User: The target is an HTH cro/C1-type domain-containing protein: MMNIIIQRAIDIAGSQKKLADLCGVAQPTVWRWLHGGGIDARYVMKIVSATNGKLKPADIRPDLAQLLEANNTVA

The starting antibody Fv, numbered sequentially along each chain, is: VH: EVQLVESGGGLVQPGGSLRLSCATSGFTFEDYAMSWVRQPPGKALEWLGFIGNKEDFGTTEYSASVKGRFSISRDNSQSILYLQMNTLRAEDSATYYCARSRGDYDIHAYWGQGTSVTVSS VL: DIVMTQSPSSLAVSAGEKVTMSCKSSQSFGEDKYAYLAIAWYQQKPGQSPKLLIYWLSERHSGVPDRFTGSGSGTDFTLTINGVQAEDLAVYYCKQYYGRSTFGGGTKLELK

Here is the predicted structure of the unmutated complex.
Amino acid sequence: MMNIIIQRAIDIAGSQKKLADLCGVAQPTVWRWLHGGGIDARYVMKIVSATNGKLKPADIRPDLAQLLEANNTVA
Amino acid sequence: EVQLVESGGGLVQPGGSLRLSCATSGFTFEDYAMSWVRQPPGKALEWLGFIGNKEDFGTTEYSASVKGRFSISRDNSQSILYLQMNTLRAEDSATYYCARSRGDYDIHAYWGQGTSVTVSS
Amino acid sequence: DIVMTQSPSSLAVSAGEKVTMSCKSSQSFGEDKYAYLAIAWYQQKPGQSPKLLIYWLSERHSGVPDRFTGSGSGTDFTLTINGVQAEDLAVYYCKQYYGRSTFGGGTKLELK
């Protein structure tokens, strides 16, 4: 089952390889994110930056939404 | 110009098999995810599945209605998409469309004209 | 699989009128304020193949007139045509693509 938020991030970045480059990971890591492999919290802000803020931290890791909202307000 | 042309449709008996082809041109085929969608006469569209692009390693996904009976494959060297349909039933009668994504996703930006499949005893 | 229910099944309007049609999903896709909505809309004119209108809920595909807008949240999604024109005679389908894609049953738009 594909991760829809990563599909969106890939669409914005242009390809899995381009998203991987922007996040400082290998392309197979993005493939695993897309295909249900989970996303380590340390990459959340890199994905946000790679999408120029179109995606928000809580979009990528909604299970961390309370923590993310308590510490960050994104305009 | 982007072109998608389906072929291989026809009349088949229940329990039979068909292989549909989708010949493509006007774009770099291996860069795009491809999908199959069908439409029974006078009915709604039904998504059947997709196959990812080369970067996605050709990952496939199928609807529950056809999983185990249908198989999607692609030949990137010839720019052809295939749908292998096995164990056909009357409810599989439809116009079958191939579609090209916007990229490696299931957003159908370009569609073929369709090929008709009739499953009848 | 997620069922997409469209309403009405058909409607007839005069040219220039505003049209709104509904698409409702059988399941929530997660918390509404944090999920991106993988909702697309397709137009199928009589005798033609479908065409993409809207993707990611509200983004218009290249060449789609701005009279077409997509919106919604939660399980409720809408396509709006602001000032219907004669060429808009078609069946409109919504589709979700969160996992295995599913189409709605369609809304047939007719002109009076």
């Amino acid at each position: 089952m594909m991760n829809i938020i990563i599909q969106r991030a890939i669409d914005i970045a242009g390809s899995q390889k381009k998203l991987a480059d922007l996040c400082g990971v290998a392309q197979p890591t993005v493939w695993r994110w897309l295909h249900g492999g989970g996303i380590d919290a340390r990459y959340v802000m890199k994905i946000v930056s790679a999408t120029n803020g179109k995606l928000k931290p809580a979009d990528i890791r909604p299970d961390l939404a309370q923590l993310l909202e308590a510490n960050n307000t994104v305009a | 110009e982007v072109q998608l042309v389906e072929s291989g449709g026809g009349l088949v008996q229940p329990g039979g098999s068909l292989r549909l082809s989708c010949a493509t041109s006007g774009f770099t085929f291996e860069d795009y995810a491809m999908s199959w969608v069908r439409q029974p006469p006078g009915k709604a569209l039904e998504w059947l599945g997709f196959i990812g692009n080369k970067e996605d390693f050709g990952t496939t996904e199928y609807s529950a209605s056809v999983k185990g009976r249908f198989s999607i494959s692609r030949d990137n060297s010839q720019s052809i998409l295939y749908l292998q349909m096995n164990t056909l039933r009357a409810e599989d009668s439809a116009t079958y469309y191939c579609a090209r994504s916007r990229g490696d996703y299931d957003i159908h930006a370009y569609w073929g004209q369709g090929t008709s499949v009739t499953v009848s005893s | 699989d997620i069922v997409m229910t469209q309403s009405p099944s058909s409607l007839a309007v005069s040219a220039g009128e505003k049209v709104t049609m509904s698409c409702k999903s059988s399941q929530s896709f997660g918390e509404d304020k944090y999920a991106y909505l993988a909702i697309a809309w397709y137009q199928q004119k009589p005798g033609q193949s479908p065409k993409l209108l809207i993707y990611w809920l509200s983004e218009r595909h290249s060449g789609v007139p701005d009279r077409f807008t997509g919106s919604g949240s939660g399980t409720d999604f809408t396509l709006t045509i602001n000032g219907v024109q004669a060429e808009d005679l078609a069946v409109y389908y919504c589709k979700q693509y969160y996992g295995r894609s599913t189409f709605g049953g369609g809304t047939k738009l007719e002109l009076k």

Advisor: All structures and outcomes here are computed, not measured, with each effect drawn from comparing predicted interfaces.

User: What happens with heavy aspartate 56 to glutamate, aspartate 104 to asparagine and tyrosine 105 to isoleucine?

Advisor: This candidate is expected to be a much stronger binder and becomes the baseline. In CDR-H2, Glu56 keeps hydrogen bonds to target Gln16 and His35, though not Trp31. In CDR-H3, Asn104 makes no steady contact, while Ile105 still packs against target Gln7 and Asp11. Removing Asp104's charge may suit acidic Asp11, but the mutations cannot be credited separately here.

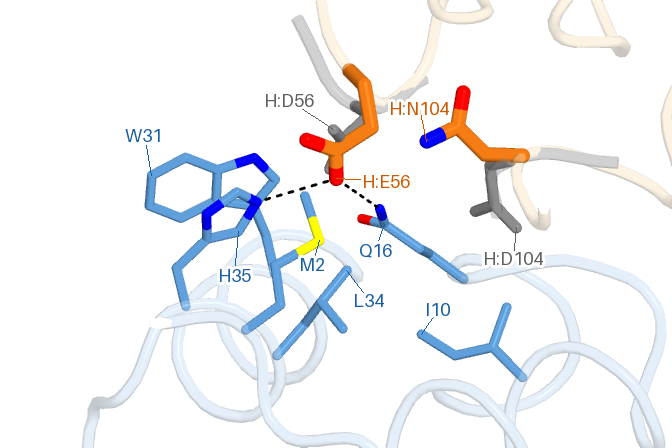
Heavy aspartate 56 to glutamate and aspartate 104 to asparagine with target Ile10, Gln16 and His35; old side chains are gray, new ones orange and target residues blue. Dashes in these pictures mark polar contacts in a single prediction; only those that persist from model to model count as bonds in the text.

User: And heavy glutamate 56 to proline with isoleucine 107 to arginine?

Advisor: The pair is predicted to destabilize the complex greatly, leaving no reliable pose. Proline cannot replace Glu56's hydrogen bonds and restricts the backbone. CDR-H3's Ile107 only grazes target Asp11, so arginine's role is unclear.

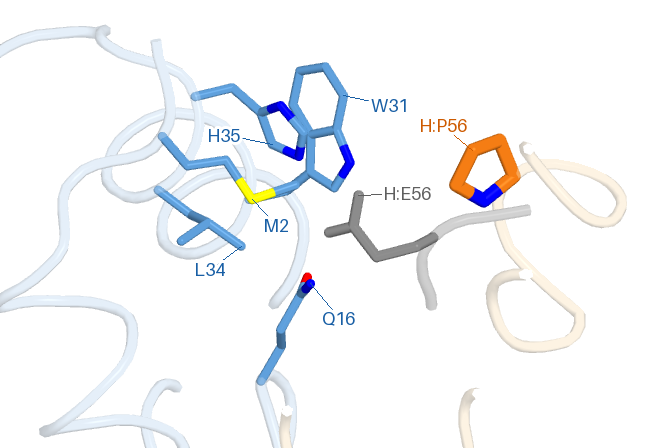
Heavy glutamate 56 to proline, overlaid on the earlier pose, with target Gln16 and His35.

User: What about heavy arginine 102 to methionine, plus light leucine 37 to lysine and tyrosine 98 to valine?

Advisor: These are computed to be highly unfavorable, and the pose shifts. Neutral methionine forfeits CDR-H3's salt bridge to target Asp11, and the smaller Val98 in CDR-L3 loses the packing on target Ile4. Lys37 in CDR-L1 finds no steady partner.

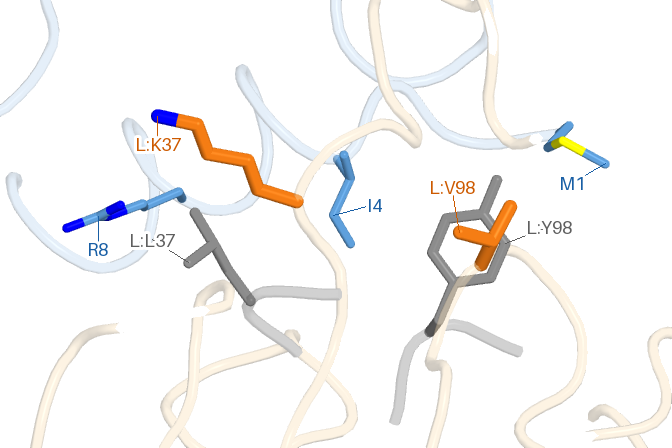
Light tyrosine 98 to valine and leucine 37 to lysine, with target Ile4 and Arg8.

User: How about heavy isoleucine 107 to tyrosine with light glutamate 59 to alanine?

Advisor: A weaker binder is expected. Tyr107 gains a hydrogen bond to target Asp11, but Ala59 in CDR-L2 gives up salt bridges to target Arg8 and Lys54, probably the greater effect.

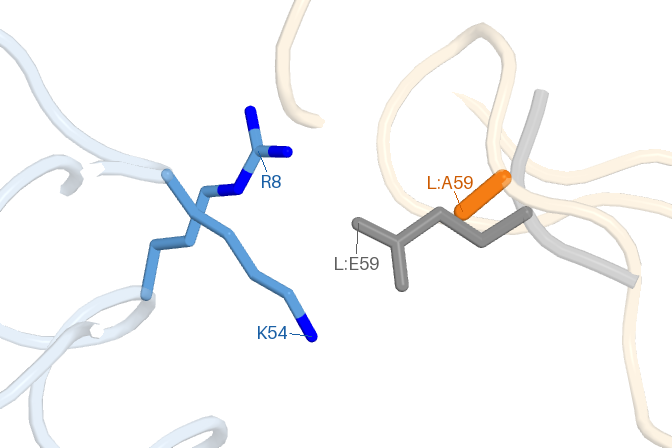
Light glutamate 59 to alanine, with target Arg8 and Lys54.

User: Take heavy asparagine 104 to aspartate and isoleucine 105 to serine, with light alanine 35 to glycine.

Advisor: The combination is predicted to be very harmful, with no dependable placement. Serine offers less surface to target Gln7 and Asp11 than isoleucine, Asp104 restores a negative charge, and glycine may loosen CDR-L1. Any could contribute.

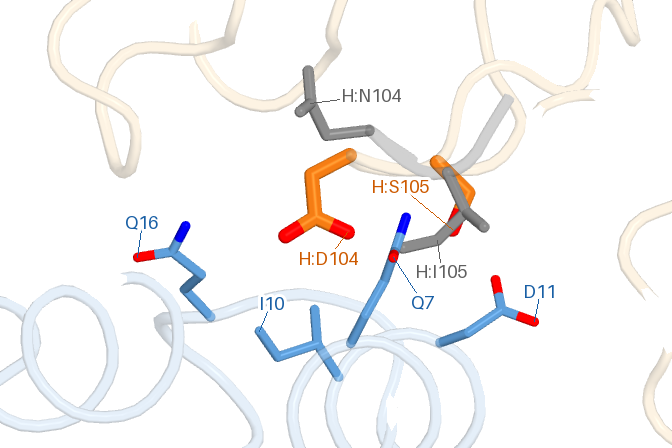
Heavy isoleucine 105 to serine and asparagine 104 to aspartate, with target Gln7 and Asp11.

User: What of heavy glutamate 55 to leucine, glutamate 56 to glycine and arginine 102 to asparagine?

Advisor: This is expected to be a far weaker binder, and its pose is uncertain. CDR-H2's Glu55 hydrogen-bonds to the backbone of target Gln16 and Lys17, which leucine's side chain cannot do. Glu56's hydrogen-bonding group and Arg102's charge disappear too.

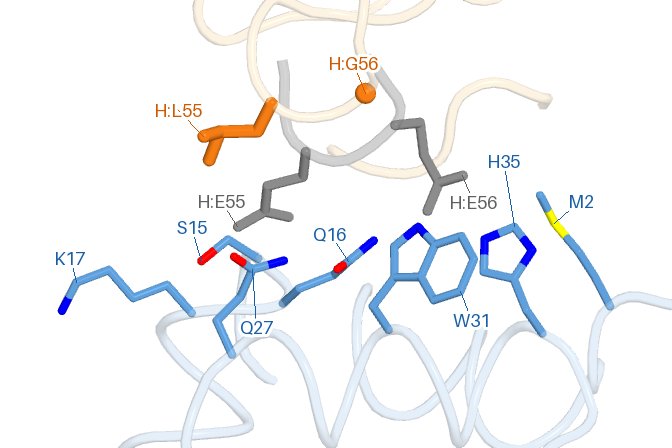
Heavy glutamate 55 to leucine and glutamate 56 to glycine, overlaid on the earlier pose, with target Gln16, Lys17 and His35.

User: And heavy isoleucine 105 to lysine and isoleucine 107 to asparagine, plus light tryptophan 56 to aspartate?

Advisor: Together they are predicted to destabilize the complex severely, and no convincing pose emerges. CDR-L2's Trp56 lies against target Ile4, Gln7 and Arg8 and hydrogen-bonds to Asp11. Aspartate lacks that broad surface and may repel Asp11, while CDR-H3 loses two hydrophobic side chains.

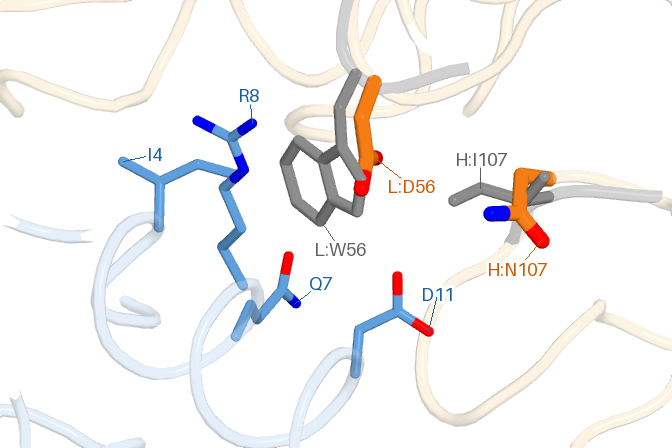
Light tryptophan 56 to aspartate and heavy isoleucine 107 to asparagine, overlaid on the earlier pose, with target Ile4, Arg8 and Asp11.

User: What about light glutamate 31 to asparagine and glutamate 59 to aspartate?

Advisor: The pair is computed to be favorable and becomes the baseline. The shorter Asp59 keeps both salt bridges to target Arg8 and Lys54, while CDR-L1's position 31 has no steady contact either way. The contacts do not explain the gain.

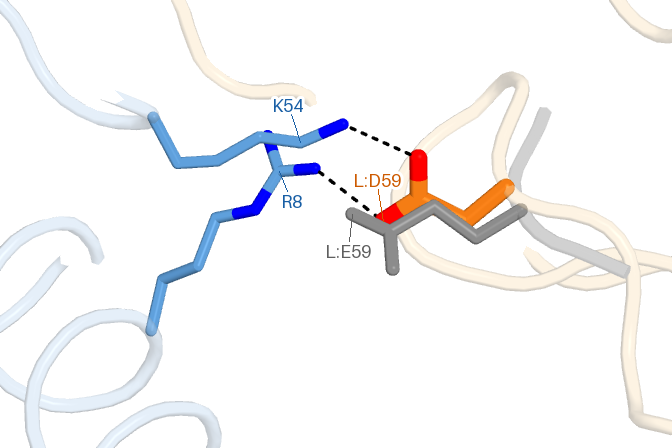
Light glutamate 59 to aspartate, with target Arg8 and Lys54.

User: Light tryptophan 56 to tyrosine?

Advisor: This mutation alone is predicted to be very harmful. Tyrosine retains contact with target Arg8 and the hydrogen bond to Asp11 but loses Ile4 and Gln7. Light Ala38 and Tyr98 also lose Ile4, suggesting that the larger ring seats the whole patch.

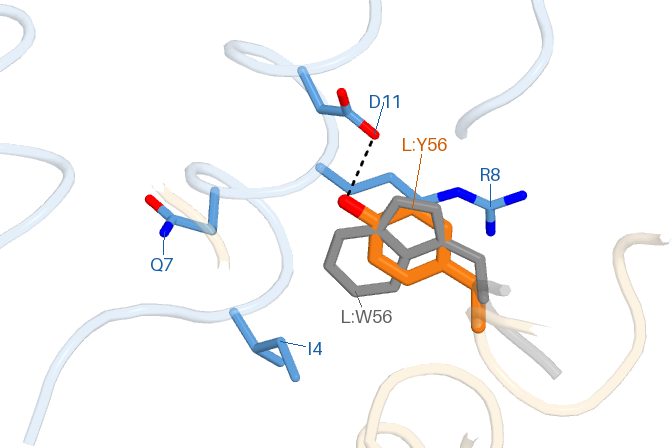
Light tryptophan 56 to tyrosine, with target Ile4, Gln7, Arg8 and Asp11.

User: Light tyrosine 36 to glutamine with aspartate 59 to glutamate?

Advisor: They are predicted to be harmless, with no gain, so the baseline stays. Gln36 in CDR-L1 drops tyrosine's packing on target Ile5 and Asp59, while light Glu59 preserves both salt bridges. That packing seems dispensable here, unless the mutations offset each other.

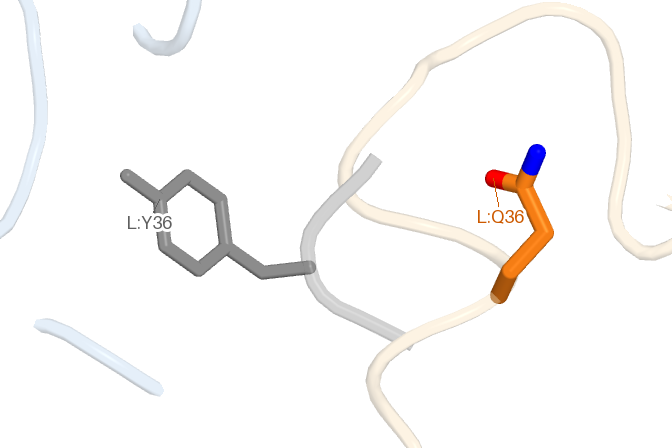
Light tyrosine 36 to glutamine, with the old binder overlaid on the new pose.

User: Light tyrosine 98 to leucine?

Advisor: Its effect is computed to be about neutral, and it is not kept. Leucine loses target Met1 but still covers Ile4, so an aromatic ring appears unnecessary.

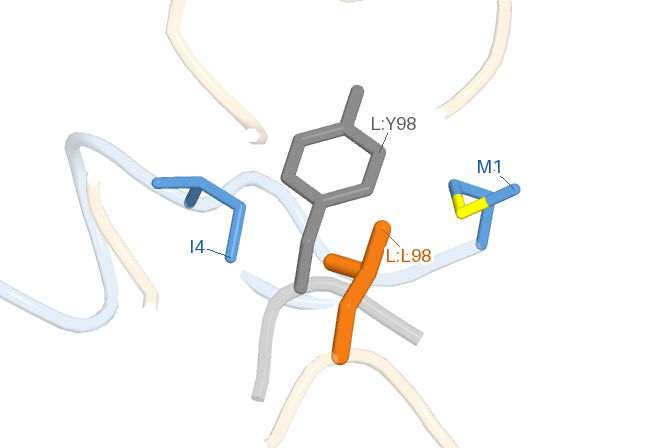
Light tyrosine 98 to leucine, with target Met1 and Ile4.

User: Heavy glutamate 56 to aspartate?

Advisor: A much weaker binder is expected. In this baseline Glu56 hydrogen-bonds to target Gln16, Trp31 and His35, and aspartate holds none steadily. The charge is unchanged, so reach probably matters, although Asp56 did make those bonds in the starting design.

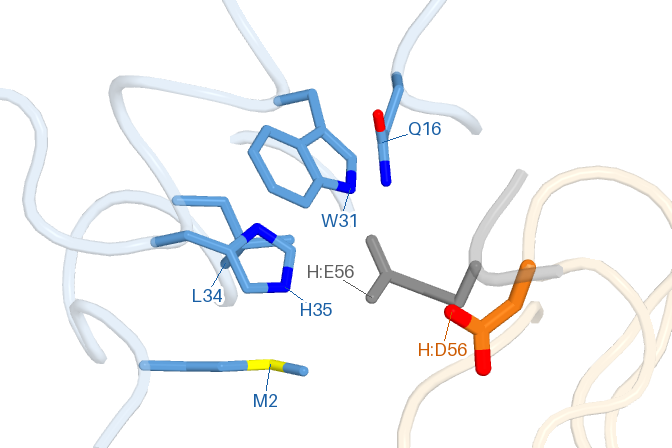
Heavy glutamate 56 to aspartate, with target Gln16, Trp31 and His35.

User: Light tyrosine 98 to tryptophan?

Advisor: The swap is predicted to be harmless but no improvement, so tyrosine stays. Tryptophan covers the same target Met1 and Ile4, and its extra bulk apparently adds little.

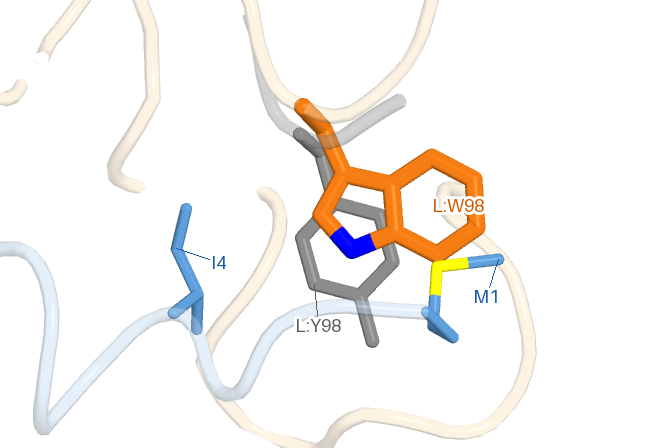
Light tyrosine 98 to tryptophan, with target Met1 and Ile4.

User: Light tyrosine 34 to histidine?

Advisor: This is predicted to stabilize the complex and becomes the baseline. Tyr34 in CDR-L1 rests on target Ala58, Asp59 and Ala65, whereas histidine only brushes Arg8. However, light Lys33 now packs on target Asp59, and light Ala35's backbone hydrogen-bonds to Arg8. The smaller ring may let the loop settle better.

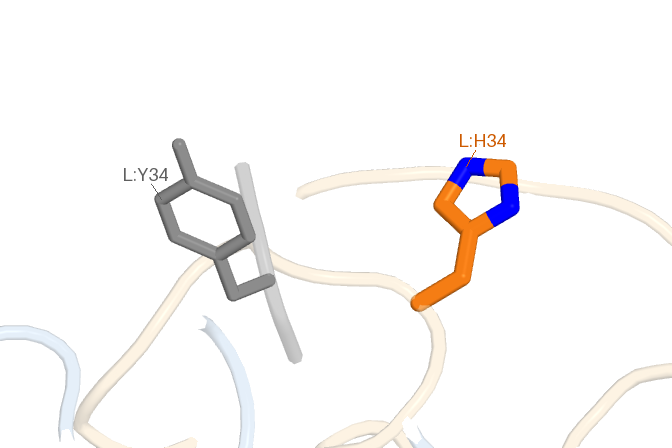
Light tyrosine 34 to histidine, with the old binder overlaid on the new pose.

User: Heavy glutamate 56 to glutamine with light tyrosine 55 to phenylalanine?

Advisor: The pair is computed to be roughly neutral and is not adopted. Gln56 loses the hydrogen bonds to target Gln16 and His35, while heavy Asn104 gains packing on target Ile10. Light framework position 55 grazes target Asp11 either way. Glutamine matches glutamate's length, hinting that size matters more than charge.

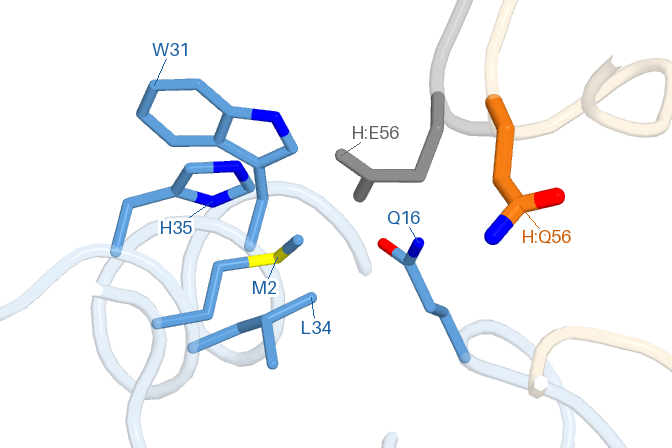
Heavy glutamate 56 to glutamine, with target Gln16 and His35.

User: What about heavy arginine 102 to lysine and isoleucine 107 to leucine, plus light alanine 35 to tyrosine?

Advisor: The set is computed to be strongly unfavorable. Lys102 keeps the salt bridge to target Asp11 without arginine's packing, and Leu107 has no steady contact. Tyr35 loses the backbone bond to target Arg8, and light Lys33 and Tyr36 shed contacts too, so its bulk may displace CDR-L1.

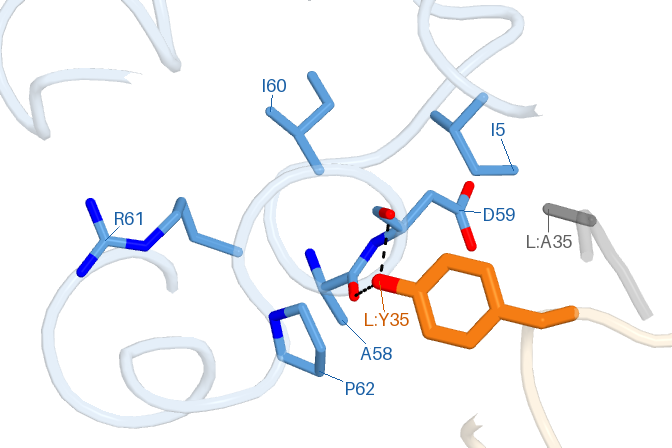
Light alanine 35 to tyrosine, with the old binder overlaid on the new pose, near target Ile5 and Asp59.

User: And heavy isoleucine 105 to leucine, with light tyrosine 36 to glutamate and tyrosine 97 to aspartate?

Advisor: These are predicted to be very harmful, leaving no trustworthy pose. Tyr36 packs on target Ile4, Ile5 and Asp59, and CDR-L3's Tyr97 grazes Ile4. Acids plausibly suit this hydrophobic and acidic surface poorly, though leucine's different shape could also matter.

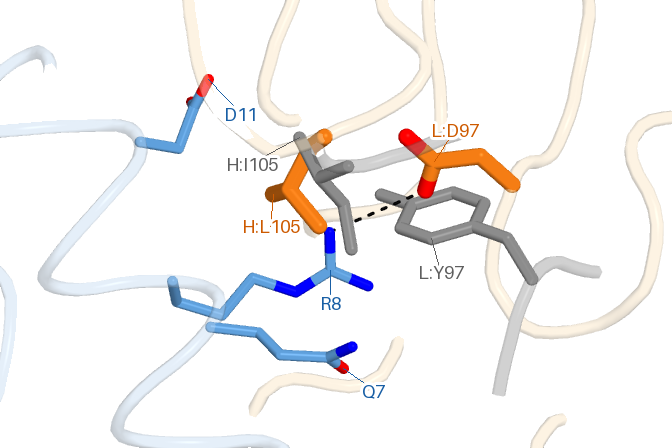
Heavy isoleucine 105 to leucine and light tyrosine 97 to aspartate, with target Gln7, Arg8 and Asp11.

User: Which design is best overall, and what does this target want?

Advisor: The best carries heavy Glu56, Asn104 and Ile105 with light Asn31, His34 and Asp59. It has a confidently modelled interface and is expected to be a much stronger binder than the start: VH: EVQLVESGGGLVQPGGSLRLSCATSGFTFEDYAMSWVRQPPGKALEWLGFIGNKEEFGTTEYSASVKGRFSISRDNSQSILYLQMNTLRAEDSATYYCARSRGNIDIHAYWGQGTSVTVSS VL: DIVMTQSPSSLAVSAGEKVTMSCKSSQSFGNDKHAYLAIAWYQQKPGQSPKLLIYWLSDRHSGVPDRFTGSGSGTDFTLTINGVQAEDLAVYYCKQYYGRSTFGGGTKLELK

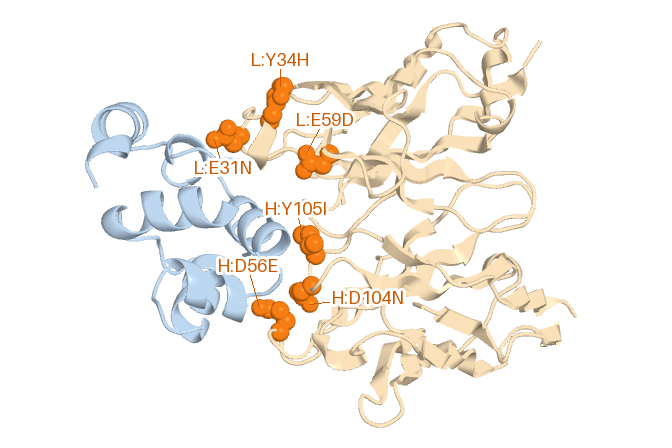
The final complex, with the target pale blue, the binder pale orange and side chains differing from the start as orange spheres.

The predictions favor covering the target helix bearing Ile4, Gln7, Arg8 and Asp11 with light Trp56, heavy Ile105 and a sizeable hydrophobic residue at light 98. They favor complementary charges, with heavy Arg102 facing target Asp11 and an acid at light 59 facing target Arg8 and Lys54. Near target Gln16 and His35, they prefer heavy Glu55 and a glutamate-length polar residue at heavy 56. In CDR-L1, they favor histidine over tyrosine at 34, alongside Ala35.

The clearest changes to avoid are shrinking light Trp56 and shortening heavy Glu56, since each alone greatly weakens predicted binding. Removing the salt bridges, enlarging light Ala35 and placing acids beside target Ile4 also look costly, though that evidence comes only from combined mutations.